Designing a nanobody against the RimI acetylase

The surface this nanobody covers takes in a short helical stretch, the faces of several strands rich in arginine, and the surrounding loops. It belongs to ribosomal protein S18 acetylase RimI from Hyphomicrobiales. All structures and outcomes here are computed predictions, and none has been tested by experiment.

Target sequence: MNADIRPARASDIGALVALENAVFETDRMSRNAFRRMIVSKSASILIAERDGALAGHCVLLLRAGSNKARLYSLAVAPNSGGGLGRALLTAAENAATAKRRKAMRLEVREDNLRAIDLYERNGYRPIGRKPAYYADGADALRYEKPLGVGAPGDSGPPGNGAGTSSP

Starting nanobody sequence: EVQLVESGGGLVQPGGSLRLSCAASGYIFDINIMGWYRQAPGKGREFVAAIRDSGSAGYADSVKGRFTISRDNSKNTVYLQMNSLRAEDTAVYYCAARLLFDPDYEYWGQGTQVTVSS

Residues are numbered sequentially along each chain, with no antibody numbering scheme. Edits are always in the binder, and each step is compared with the current lead, which begins as the starting nanobody.

The first step is F101→Q in CDR3, and predicted affinity falls sharply. The phenylalanine lies against the target's R36, M37, S40 and A43, whereas the glutamine variant cannot be placed on the target with confidence. A polar amide is probably a poor partner for the nonpolar surface around M37.

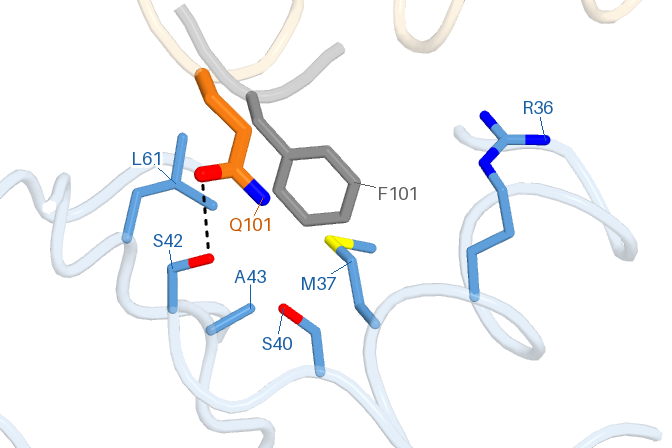
F101→Q near the target's R36, M37, S40 and A43, with the old side chain in gray, the new one in orange and target residues in blue. Only one of the repeated predictions is pictured each time, with dashes for its possible hydrogen bonds; the discussion ignores those that don't recur across predictions.

With R52→K in CDR2, predicted affinity decreases. Lysine still touches the target's D27 and A135, but loses the salt bridge to D27 and the contacts with P167, including a hydrogen bond to its backbone. The charge is the same, so arginine's longer reach and broad guanidinium group may be the difference.

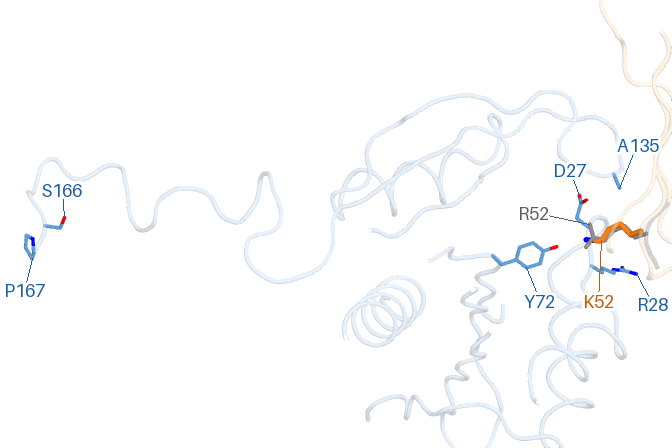
R52→K near the target's D27, A135 and P167.

R98→I in CDR3 comes out far behind in the prediction. The arginine rests against the target's Y133 and hydrogen-bonds to its backbone. Isoleucine is shorter and its side chain cannot donate that bond, which may be why no reliable binding position emerges.

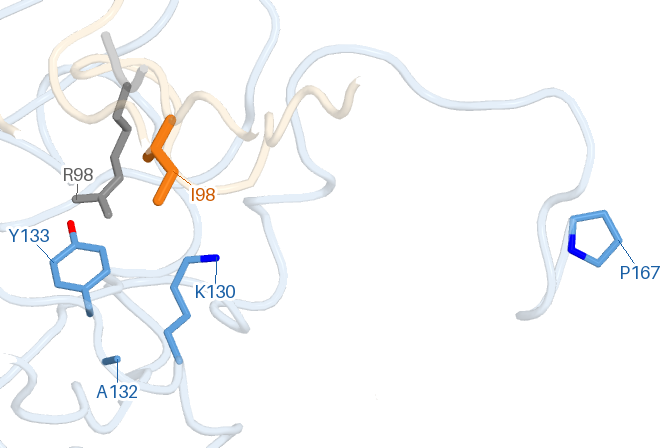
R98→I near the target's A132 and Y133.

The next step combines N32→D in CDR1 with F101→L, and predicted affinity is essentially unchanged. The aspartate only grazes the target's Y72, to which asparagine made a hydrogen bond, and the leucine keeps just the M37 contact. Elsewhere, the binder's E106 gains a salt bridge to the target's K130. The effects of the two edits cannot be separated here, and the current lead stays.

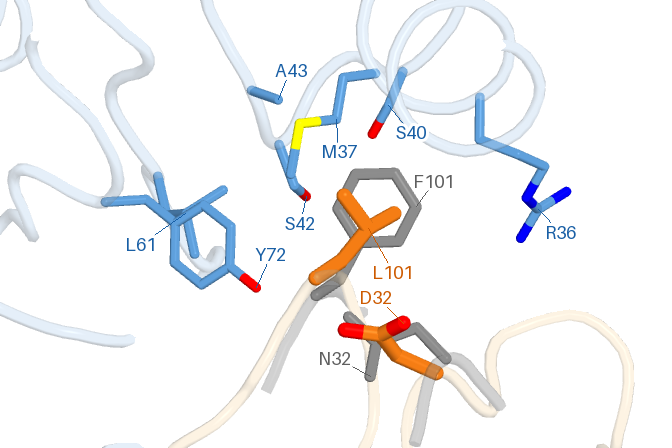
N32→D and F101→L with the target's Y72, R36 and M37.

Predicted affinity decreases steeply with D104→K in CDR3. The aspartate forms salt bridges with the target's R70 and R142, despite the like charge of the target's E107 nearby. The lysine variant has no dependable modelled arrangement, most likely because it brings a positive charge to two arginines.

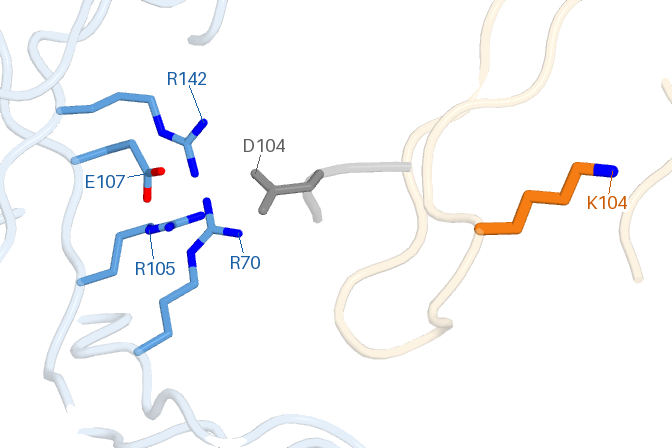
D104→K, laid onto the earlier design's pose, with the target's R70, R105, E107 and R142.

D102→G, also in CDR3, comes out well behind in the prediction. The aspartate lies along the target's R63 and forms a salt bridge with it, while the glycine variant finds no convincing fit. Glycine offers R63 no side chain and may also loosen the loop.

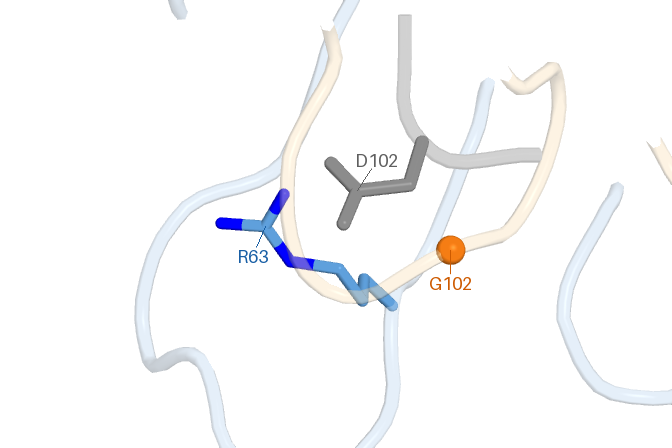
D102→G beside the target's R63.

With Y105→K in CDR3, predicted affinity rises. Neither side chain touches the target consistently, so direct contacts do not explain the gain. The neighbouring E106 picks up the salt bridge to the target's K130, although that bridge also appears with N32→D and F101→L, without a net benefit. K105 is carried forward in the current lead.

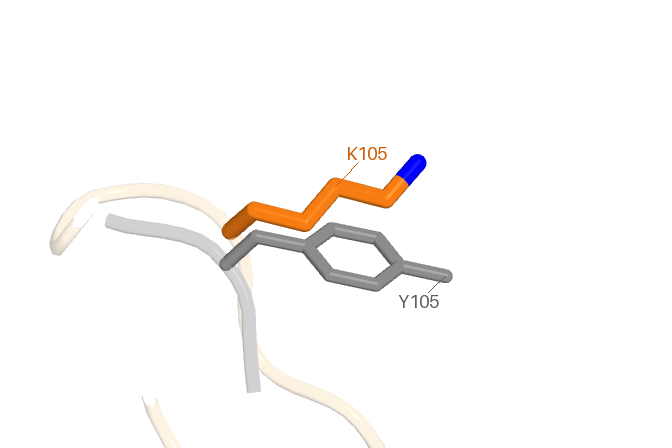
Y105→K, with no target residue close enough to be drawn.

G58→P in CDR2 makes predicted affinity fall a long way. The glycine only brushes the target's A135 and D136, and with proline the complex is no longer predicted with confidence. Proline's ring restricts the backbone and adds bulk, which may disturb the fit against this target loop.

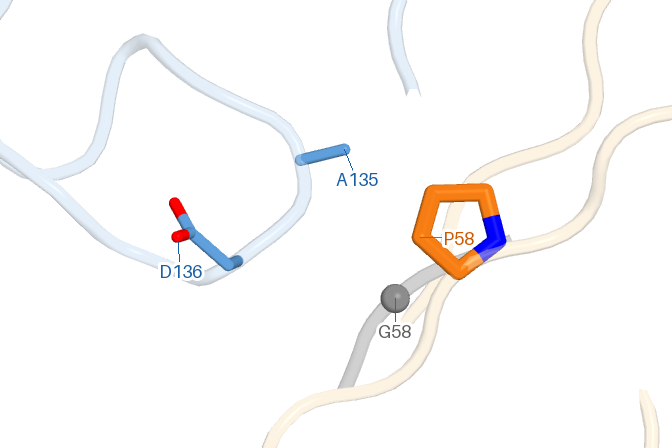
G58→P near the target's A135 and D136.

Two CDR2 edits, A50→G and S56→E, together increase predicted affinity. Removing the methyl group at 50 lightens contact with the target's A135, which now meets the binder's framework residue F47. Where serine had no lasting contact, glutamate reaches the target's T26 and hydrogen-bonds to the backbone of D27, though it sits near that residue's negative charge. The binder's R52 loses its salt bridge to D27. Neither edit can be credited alone, and both join the current lead.

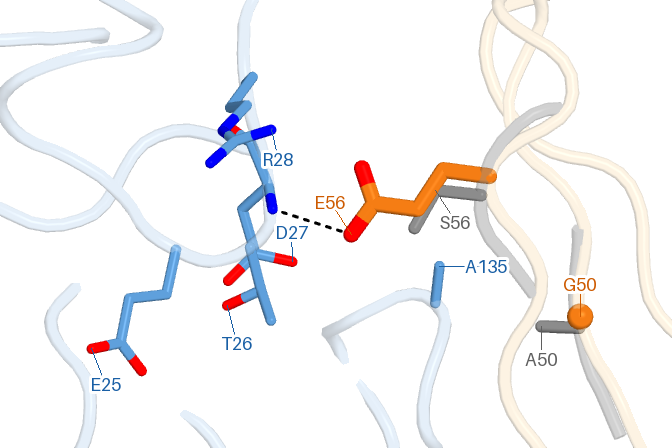
A50→G and S56→E with the target's T26, D27 and A135.

E56→N leaves predicted affinity about level. Asparagine keeps the contact with the target's T26, while both the hydrogen bond to D27 and the charge repulsion disappear. The loss and the relief may offset each other, and E56 stays.

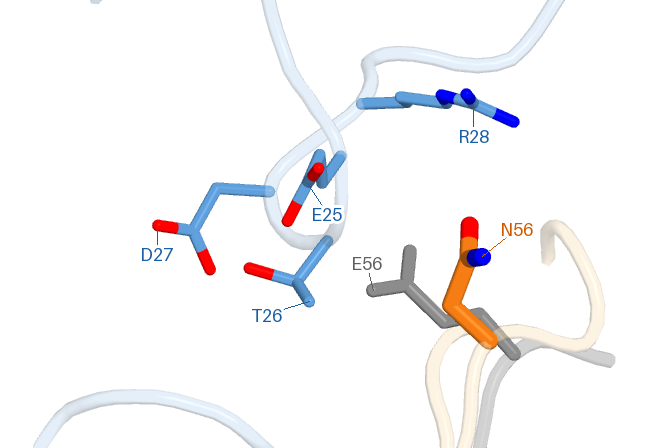
E56→N near the target's T26 and D27.

Predicted affinity also holds steady with D102→H. Histidine lies against the target's R63 and replaces the salt bridge with a hydrogen bond. Taken with the glycine result, this suggests that the position needs a side chain able to engage R63, though not necessarily a charged one. The current lead keeps D102.

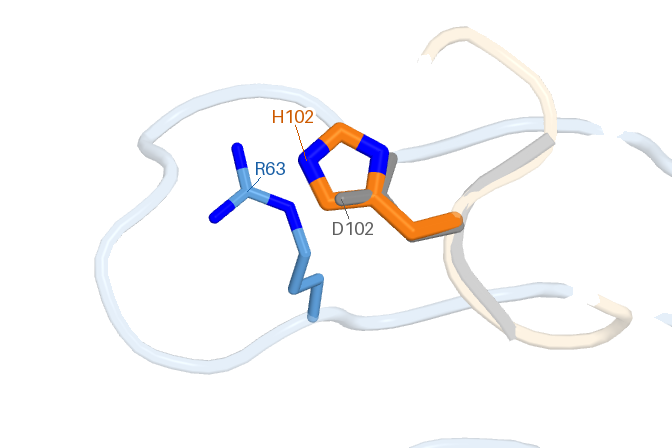
D102→H beside the target's R63.

F101→L, now made alone, comes out ahead in the prediction. Phenylalanine touches the target's R36, M37, S40, S42 and A43, and leucine only M37, so the gain does not come from wider contact. Unlike glutamine, leucine keeps the position nonpolar, and it may fit more easily than the ring. The earlier level result could reflect a cost from N32→D or the different background. L101 enters the current lead.

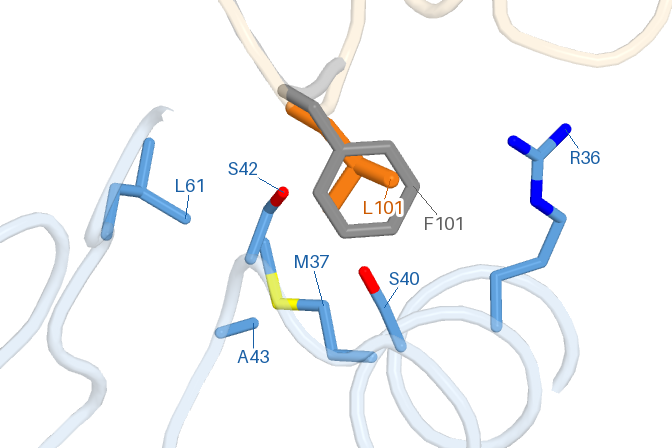
F101→L near the target's R36, M37, S40 and A43.

G58→P is tried on this updated lead, and predicted affinity decreases greatly. Proline presses against the target's A135, which loses its contact with the binder's I33 and a backbone-to-backbone hydrogen bond that the current lead makes through G50. The binder's N32 also loses its bond to the target's Y72. R52 regains the salt bridge to D27, apparently too little to offset the wider disturbance.

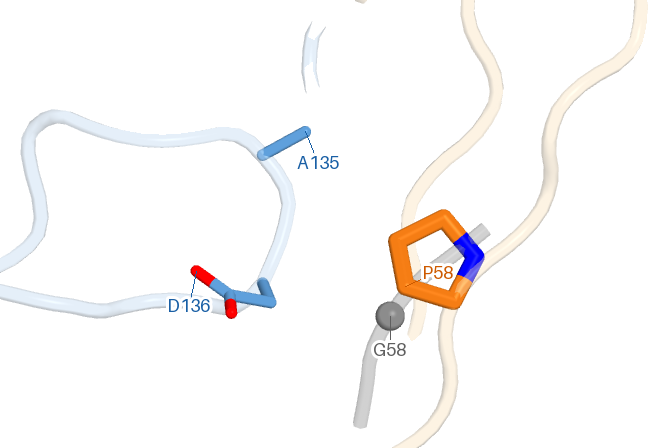
G58→P with the target's A135 and D136.

Pairing R52→K with G58→P lands far behind in the prediction. Lysine only skims the target's D27, R28 and A135, while proline again meets A135. The binder's F47 and G50 lose their interactions with A135, and its E56 leaves T26. Each edit is unfavorable alone on an earlier lead, and together they seem to unsettle CDR2.

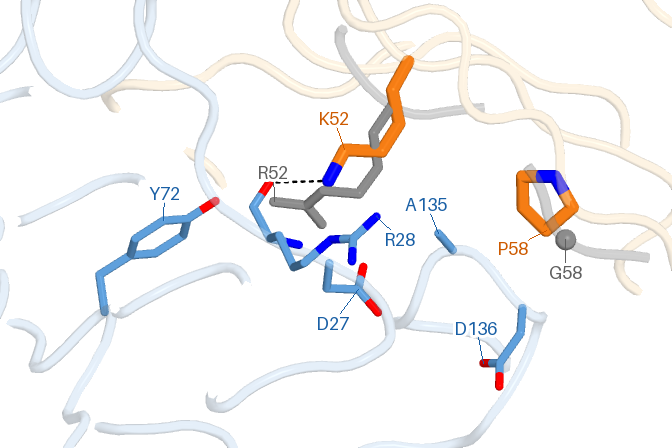
R52→K and G58→P with the target's D27, R28, A135 and D136.

I28→T in CDR1 makes no real difference to predicted affinity. Neither residue stays in contact with the target, which fits the tolerance for a smaller, more polar side chain. I28 is retained.

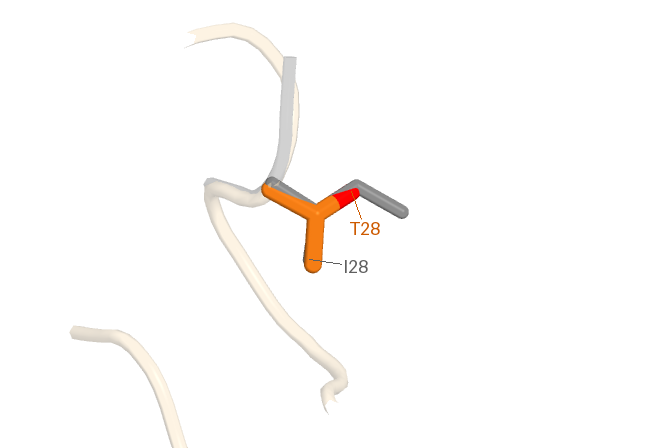
I28→T, with no target residue near enough to be shown.

After F29→L in CDR1, predicted affinity is much the same. In the current lead this position hydrogen-bonds to the target's R36 through its backbone, and leucine does likewise. The ring therefore seems dispensable, but the edit is not adopted.

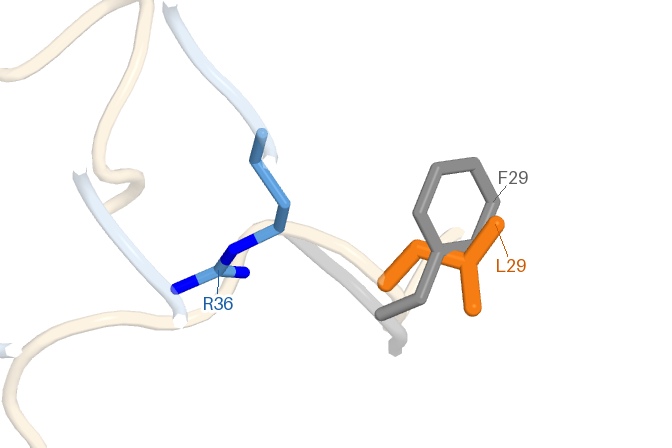
F29→L beside the target's R36.

G58→P together with E106→L in CDR3 comes out roughly even in the prediction. Proline contacts the target's A135 and D136, and the G50 hydrogen bond is lost again. Leucine gives up the salt bridge to the target's K130 and only grazes A132. However, the binder's D104 now engages K130 through a salt bridge and a backbone hydrogen bond, and its R98 bonds to the backbone of A132. These CDR3 contacts may compensate for the proline, though E106→L is not tested alone. The current lead is unchanged.

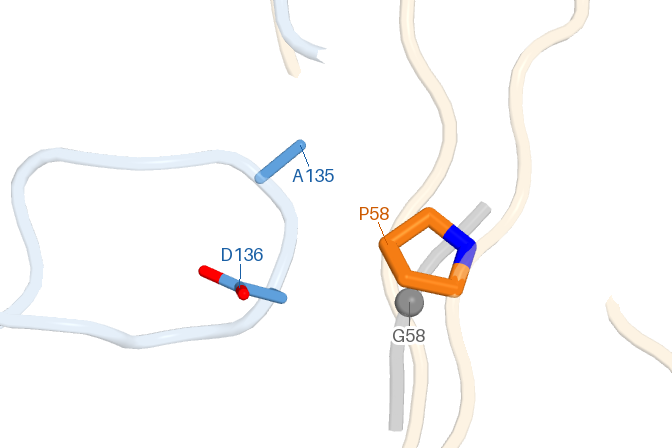
G58→P, one of this step's two edits, with the target's A135 and D136.

With R98→F, predicted affinity falls heavily. Phenylalanine loses both the contact with the target's Y133 and the hydrogen bond to its backbone. The binder's I33, G50 and R52 also lose their interactions with A135, although R52 recovers the salt bridge to D27. As with isoleucine, a nonpolar side chain seems unable to replace the arginine in holding this target loop.

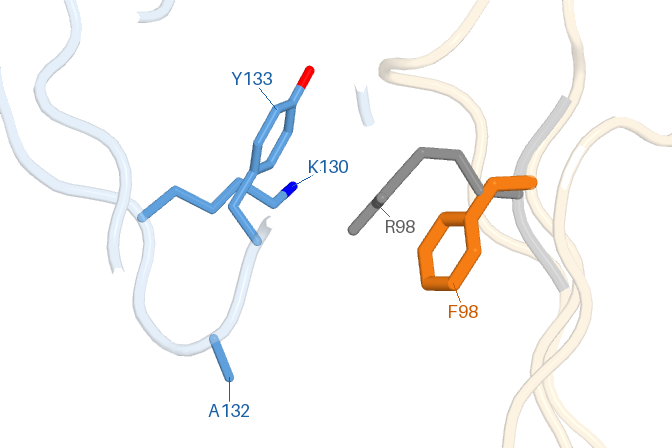
R98→F near the target's K130, A132 and Y133.

The best design overall carries A50→G, S56→E, F101→L and Y105→K. Its predicted affinity is far above that of the starting nanobody, and its interface is modelled with confidence.

Final nanobody sequence: EVQLVESGGGLVQPGGSLRLSCAASGYIFDINIMGWYRQAPGKGREFVAGIRDSGEAGYADSVKGRFTISRDNSKNTVYLQMNSLRAEDTAVYYCAARLLLDPDKEYWGQGTQVTVSS

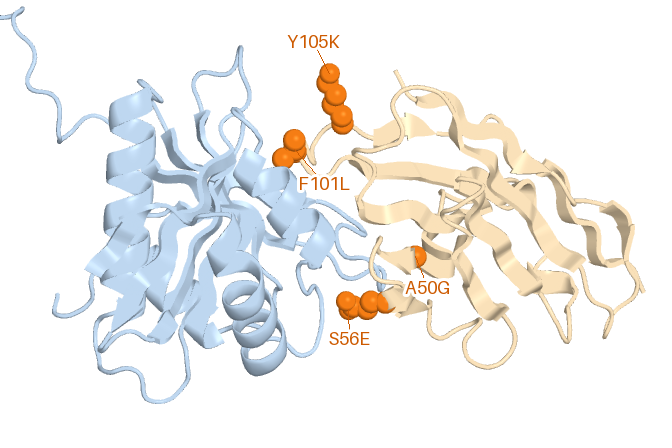
The whole final complex, with the target in pale blue, the binder in pale orange and side chains that differ from the start as orange spheres.

Against this target, the predictions favor a CDR3 with arginine at 98 to bond to the backbone of Y133, and a nonpolar residue at 101 against M37, with leucine the best tried. They favor aspartate or histidine at 102 for the target's R63, and an acidic residue at 104 for its R70 and R142. Lysine is preferred to tyrosine at 105, for reasons the contacts leave unclear.

In CDR2, the predictions favor arginine over lysine at 52, even though the final design has no salt bridge to the target's D27. They also favor glycine at 50, next to A135, combined with glutamate or asparagine at 56, against T26. Binder positions 28 and 29 tolerate the edits tried. The predictions argue against isoleucine or phenylalanine at 98, glutamine at 101, glycine at 102 and a positive charge at 104. Proline at 58 is also best avoided, as it breaks even only alongside E106→L.